Scientist: The target is 5-hydroxyisourate hydrolase from Otophysi, an enzyme of uric acid breakdown, and the design is a 68-residue minibinder.

The target sequence is: MGSSVKSGSPITTHVLNTGDGVPAARMALSLHRLDPSMAIWNLITTENTNEDGRCPGLITSDGFVPGMYKIRFETGQYWESLGKSSFYPYVEIVFTISDADQSCHVPLLVSRYSYSTYRGS

The starting binder is: QEFEEIVNDLRNQNRALLEILEREKKGREFVISQYVGAPEELYTPELERELDRLLSEFAREAAAILAQ

Predicted starting complex, target first:
């Protein structure tokens, strides 16, 4: 018998610069939710990753509803700030949340010529 | 030079993913999506073959980690 309290943001991310082997610090990103009636992406928040490549508090539980979401990672700007080019001007990861009680971790591993994401269940 | 950098980028991605899988494999299912892009003038049969080799090798190694 115990209480189960999920804390923190229901949507989280972690961006790793695998090309240089470091967290992708200070990368700009934005979270959007699809308005299915208008087929328009509504901006929820913008953030920059911290020194660990994370965005604590990306979204709070109060506004979190089922739907289709995307995170847009400004990878091109990130590489440009390091004096490098990237094949990808940005990366978007689109995902669906079916239950507002779910949490979702959306990681990005990025290099100049490749990126990966994964999902464990 | 760009050929080697593109190949090394994927190799580094694969290494990082395998380390994550080894550390966090207590889950029963893992879905991994990987994407590689290169300027079209560099997208030769040789590059394509090398990228395919790396992706095939990754799939085998990942499956081995996840199967235990």
């Amino acid at each position: 018998m115990g209480s189960s309290v999920k804390s923190g943001s229901p949507i989280t991310t972690h961006v790793l610069n695998t090309g240089d082997g470091v967290p992708a610090a200070r990368m700009a990103l934005s979270l959007h939710r699809l308005d299915p009636s208008m087929a328009i992406w509504n901006l929820i928040t913008t953030e920059n990753t911290n020194e660990d490549g994370r965005c604590p508090g990306l979204i709070t539980s109060d506004g979190f509803v089922p739907g289709m979401y995307k995170i847009r990672f400004e990878t091109g700007q990130y590489w440009e700030s390091l004096g490098k080019s990237s094949f990808y001007p940005y990366v978007e990861i689109v995902f669906t949340i079916s239950d507002a009680d779910q949490s979702c971790h959306v990681p990005l591993l990025v290099s100049r010529y490749s990126y990966s994401t994964y999902r464990g269940s | 030079q760009e050929f080697e950098e593109i190949v090394n980028d994927l190799r580094n991605q694969n290494r990082a993913l395998l380390e994550i899988l080894e550390r966090e494999k207590k889950g029963r299912e893992f879905v991994i999506s990987q994407y590689v892009g290169a300027p079209e003038e560099l997208y030769t049969p040789e590059l394509e073959r090398e990228l395919d080799r790396l992706l095939s090798e990754f799939a085998r190694e990942a499956a081995a980690i996840l199967a235990q």

Where do they meet?

Colleague: Mainly along the target's C-terminal stretch, L109 to S121, with nearby loop residues such as T18, F87 and Y88. The binder's first strand pairs with the backbone of target Y115, T117 and R119, while its first helix lies across target L109 and Y113. All structures and outcomes here are computational predictions of the interface, not measurements.

Scientist: What does V36→W, in the binder's strand, do?

Colleague: Computed binding goes down sharply. Valine packs against target S114, and its backbone hydrogen-bonds to target Y88. With tryptophan, no reliable complex is predicted, perhaps because the large ring cannot fit beside the paired strands. The starting design remains the current lead.

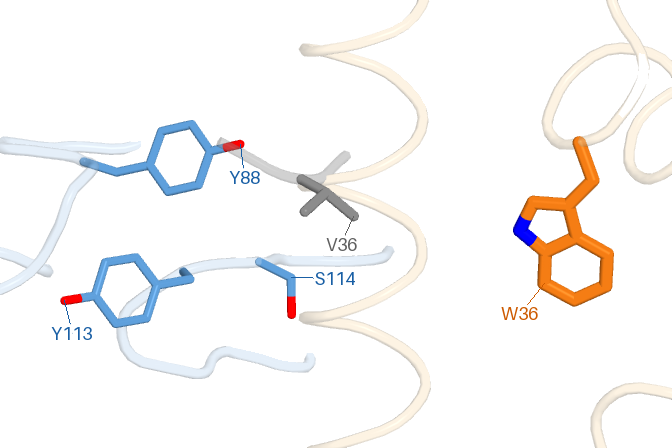
V36→W laid onto the earlier pose near target Y88, Y113 and S114, with the old side chain gray, the new one orange and target residues blue. Dashes in these pictures mark polar contacts in a single prediction; some don't hold up in repeat predictions, and the text doesn't count them.

Scientist: How about R28→Y with F30→M, in the loop before that strand?

Colleague: The pair ranks far lower and is dropped. Binder R28 only grazes target S121, whereas F30 rests against target Y118 and G120. The variant cannot be placed with confidence. Losing the aromatic packing is a plausible cause, but this step does not separate the substitutions.

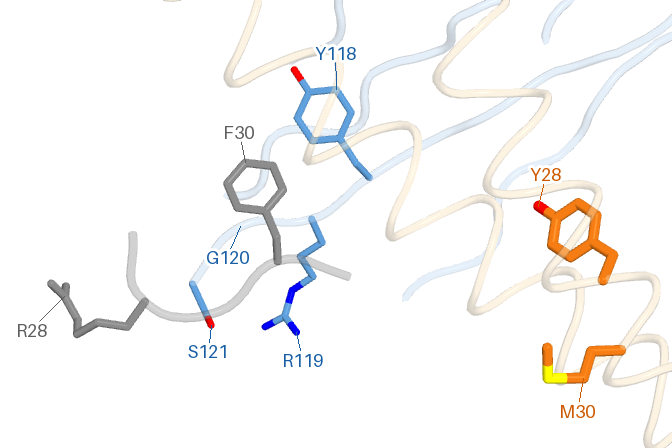
R28→Y and F30→M laid onto the earlier pose, beside target Y118 to S121.

Scientist: And D9→N, in the first helix?

Colleague: Predicted affinity falls steeply. Aspartate sits against target S111 and Y113 and hydrogen-bonds to the backbone of R112 and Y113. Asparagine is similar in size, yet yields no dependable pose. That target loop may need a charged carboxylate to accept its backbone hydrogen bonds.

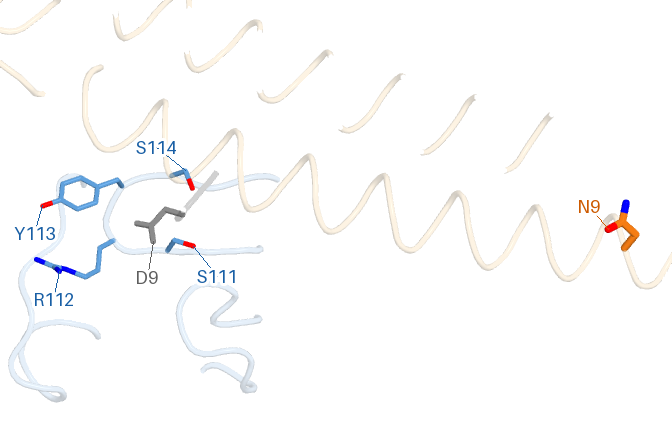
D9→N laid onto the earlier pose, beside target S111 to S114.

Scientist: What about D9→M?

Colleague: It is expected to be a much weaker binder, again without a trustworthy pose. Methionine offers hydrophobic packing but cannot reproduce aspartate's hydrogen bonding. Both replacements remove the carboxylate, which suggests that this group matters. D9 stays.

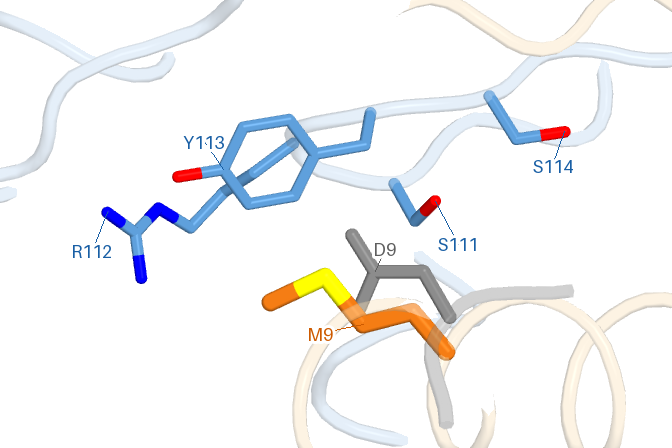
D9→M with target S111, R112, Y113 and S114.

Scientist: The next step combines N12→L in the helix with Q34→T in the strand. How does it fare?

Colleague: Predicted affinity rises, and this becomes the current lead. Position 12 only brushes target T18 and G19 with either side chain. Q34 skims target Y115 and S116, whereas T34 hydrogen-bonds to S116. Binder Q13 gains packing on target S116 but loses its bond to the L109 backbone, and binder D9 loses its bond to the R112 backbone and its Y113 packing. Threonine suits strands and supplies a hydroxyl, so it may help, though neither substitution can take the credit alone.

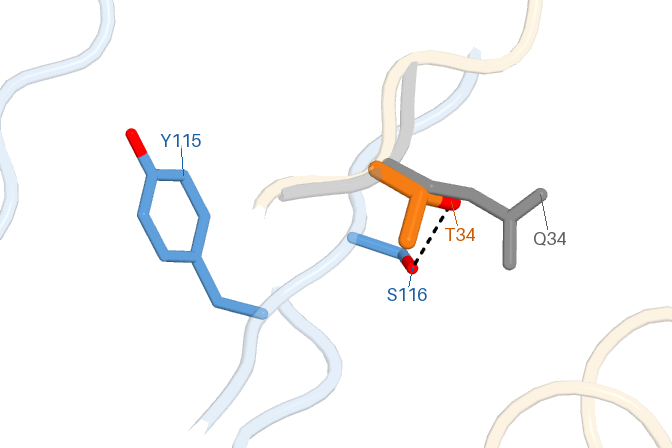
Q34→T beside target Y115 and S116.

Scientist: What happens with E5→D, early in the helix?

Colleague: Computed binding is essentially unchanged, so the current lead keeps E5. Either acid forms a salt bridge with target R112 and lies against Y113, and binder D9 regains its bond to the R112 backbone. The position seems to tolerate either length of acidic side chain.

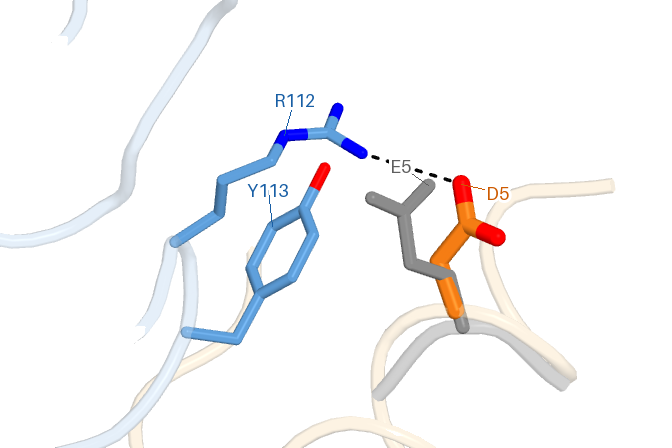
E5→D beside target R112 and Y113.

Scientist: Back in the strand, what does V36→G do?

Colleague: It ranks far lower and is set aside. Glycine has no side chain to replace valine's packing on target S114, and no convincing complex emerges. It may also loosen the strand. Together with the tryptophan result, this points to a need for a compact, strand-favoring residue.

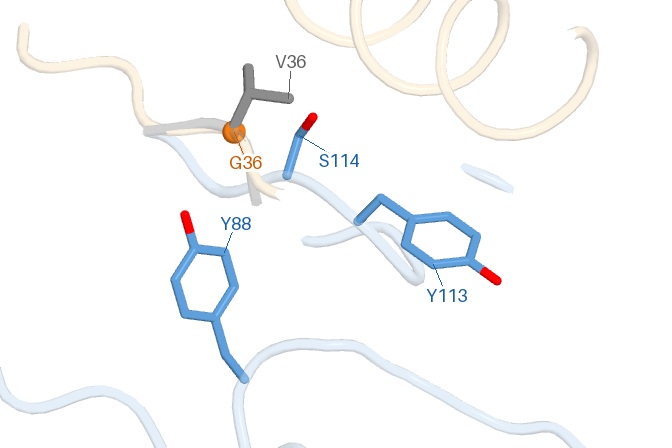
V36→G with target Y88, Y113 and S114.

Scientist: And L10→H with I20→M, both in the helix?

Colleague: Predicted affinity is much lower, so neither is kept. Position 10 stays at the fringe of target S114. I20 contacts target L109 and Y118, while methionine retains only Y118. Binder Q13 loses packing along target S114 to S116 but regains its bond to the L109 backbone, and binder A16 and L17 pick up target T18 and S116, respectively. The helix may be sitting differently, and either substitution could be responsible.

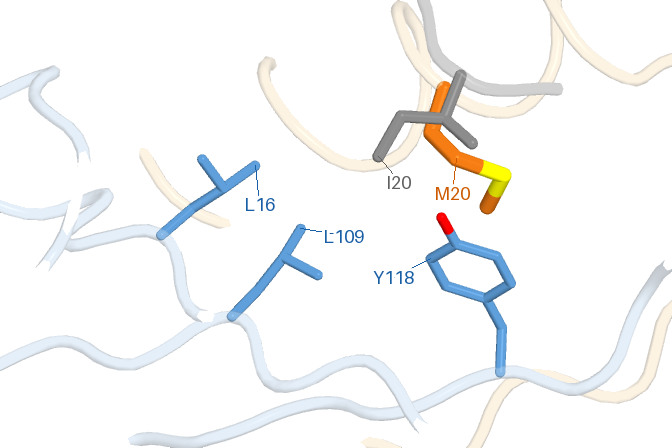
I20→M with target L16, L109 and Y118.

Scientist: What does L10→T do by itself?

Colleague: Computed binding goes down, and L10 stays. Leucine's faint contact with target S114 disappears, and binder Q13 stops packing against S114 and Y115. Binder D9 and Q13 gain bonds to the target backbone, and L12 reaches target G19, without making up the difference. Threonine favors helices less than leucine does, so the cost may lie in supporting the helix.

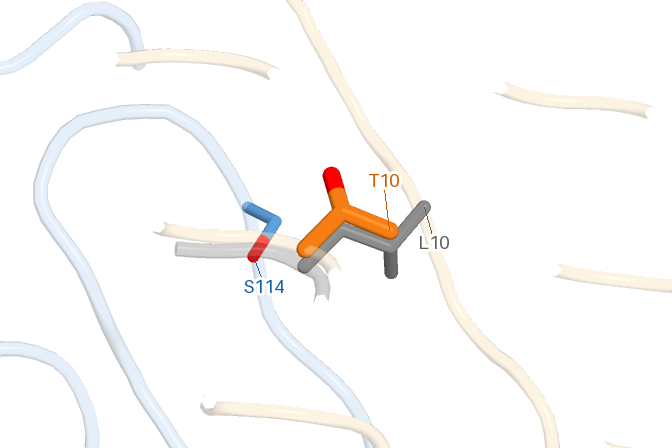
L10→T near target S114.

Scientist: What about Q13→G, in the middle of that helix?

Colleague: This is expected to be a much stronger binder, and it becomes the current lead. Glutamine hydrogen-bonds to target T18, S114 and S116 and also packs against L109 and Y115, while glycine hardly reaches T18 and L109. Elsewhere, binder E2 gains a hydrogen bond to target Y113, D9 bonds to the R112 backbone, and L12 settles against G19. Despite its contacts, glutamine may crowd the interface, and removing it could let the helix seat better.

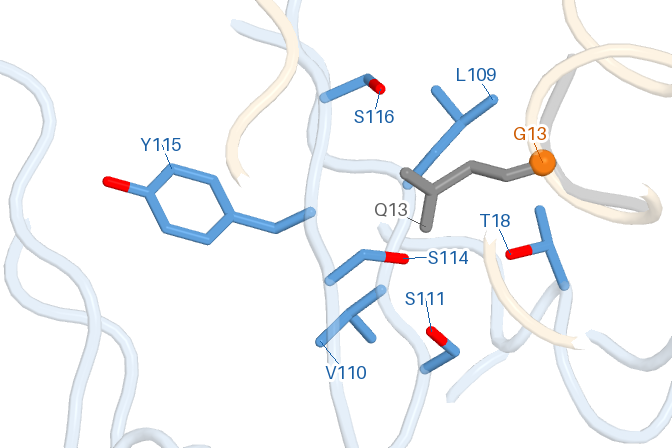
Q13→G with target T18, L109, S114, Y115 and S116.

Scientist: How does R28→A, in the loop, compare?

Colleague: It ranks lower, so R28 stays. Arginine lightly touches target G120 and S121, and alanine makes no lasting contact. Such slight contacts do not readily explain the drop, though charge or loop shape could contribute.

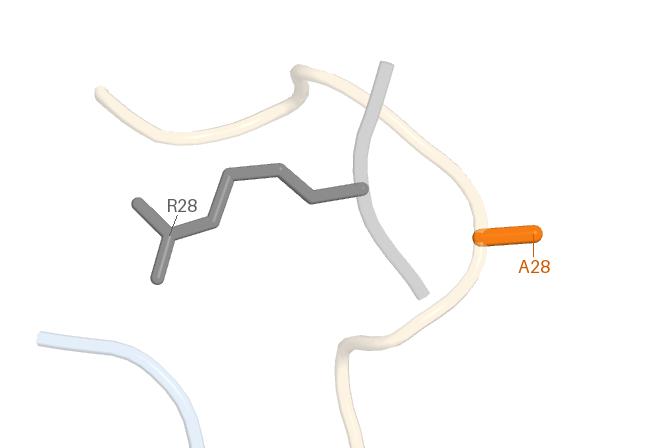
R28→A, with the old binder laid onto the new pose and no target residue close enough to draw.

Scientist: And A38→R, in the loop after the strand?

Colleague: Computed binding goes up, making this the current lead. Alanine and arginine both merely graze target F87, so the contacts do not explain the gain. An effect on the loop or on longer-range electrostatics is possible.

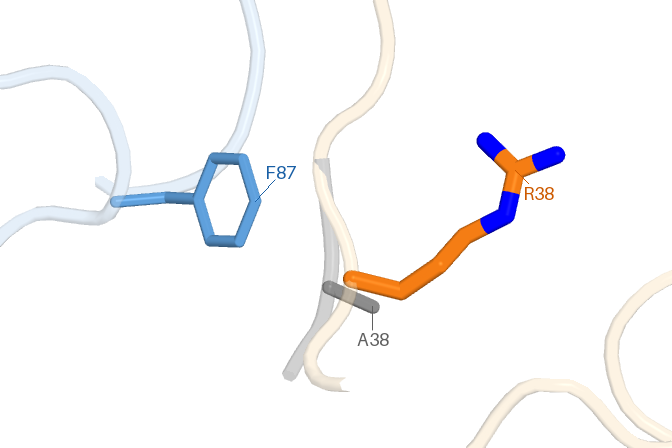
A38→R near target F87.

Scientist: Next door, what does P39→F do?

Colleague: Predicted affinity falls a long way, and the substitution is dropped. Proline has only marginal contact with target F87 in the current lead. Phenylalanine packs against F87 and Y113, and the backbone of binder E29 gains a bond to target S121. However, binder E2 and E5 lose their hold on Y113. The ring may compete for that tyrosine, or the loop may need proline's rigidity.

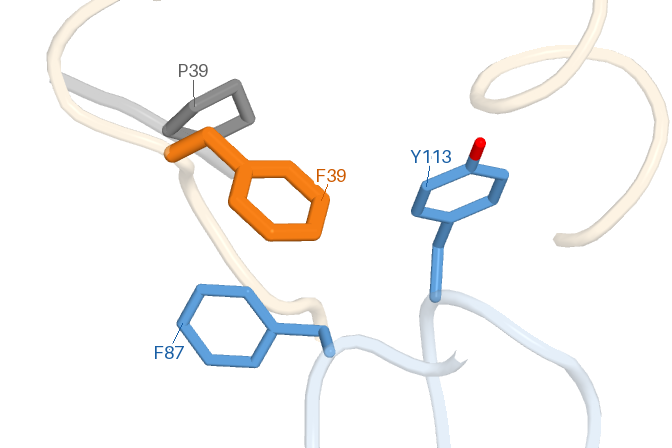
P39→F beside target F87 and Y113.

Scientist: What about T34→L, in the strand?

Colleague: It is expected to be a weaker binder, so T34 stays. The hydrogen bond to target S116 gives way to simple packing, and binder V36 loses contact with target S114. A small hydroxyl-bearing residue appears to suit this polar spot better than a larger hydrophobic one.

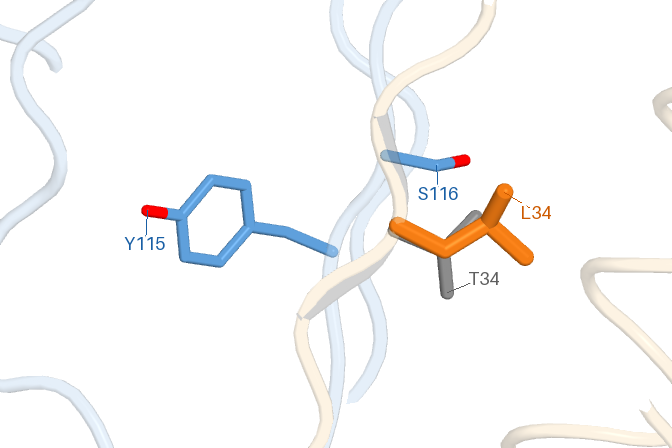
T34→L beside target Y115 and S116.

Scientist: How does P39→M fare?

Colleague: It ranks far lower, and P39 stays. Methionine makes fuller contact with target F87 than proline does, but binder E2 loses its packing on target Y113. Both replacements at this position add contact yet do badly, suggesting that proline's constraint on the loop matters more.

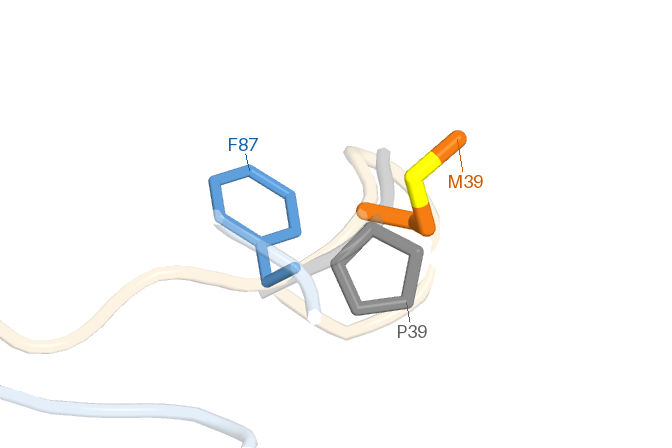
P39→M near target F87.

Scientist: And L17→W, in the helix?

Colleague: Predicted affinity is lower, and L17 is retained. Leucine rests on target L109. Tryptophan keeps that contact, spreads across S116, T117 and Y118, and hydrogen-bonds to S116. Meanwhile, binder T34 trades its S116 bond for packing, I20 loses target Y118, and V36 loses target S114. The large ring seems to make its contacts at its neighbors' expense.

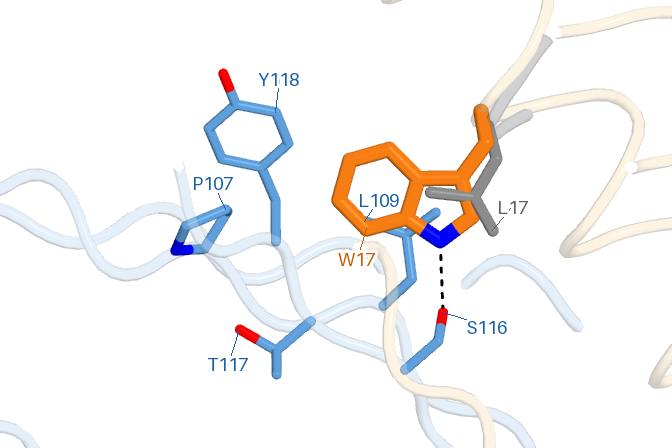
L17→W with target P107, L109, S116, T117 and Y118.

Scientist: Which design ranks highest overall?

Colleague: The one carrying N12→L, Q13→G, Q34→T and A38→R. Its predicted affinity is far higher than the starting design's, and its interface is modelled with confidence.

Its sequence is: QEFEEIVNDLRLGNRALLEILEREKKGREFVISTYVGRPEELYTPELERELDRLLSEFAREAAAILAQ

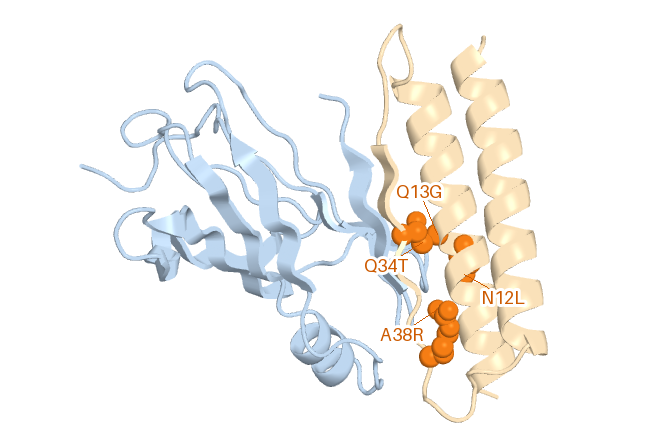
The whole final complex, with the target pale blue, the binder pale orange and side chains that differ from the start as orange spheres.

Scientist: So what does this target want from a binder?

Colleague: The predictions favor backbone pairing of binder V31, S33, Y35 and G37 with target R119, T117, Y115 and Y113, supported by a small hydrogen-bonding side chain at 34 and a compact valine at 36. On the helix, they favor aspartate at 9 for the target's loop backbone, and accept either acid at 5 opposite target R112. Binder E2 and I6 flank target Y113, while hydrophobic L17, I20 and F30 cover target L109 and Y118. Glycine is strongly preferred to glutamine at 13, and L10, R28, R38 and P39 are favored despite little direct contact.

They argue against removing the carboxylate at 9, replacing P39, stripping the side chain from 36, or adding bulk at 17, 34 or 36. On this surface, extra contact at one position often comes with lower predicted affinity when neighboring contacts are lost.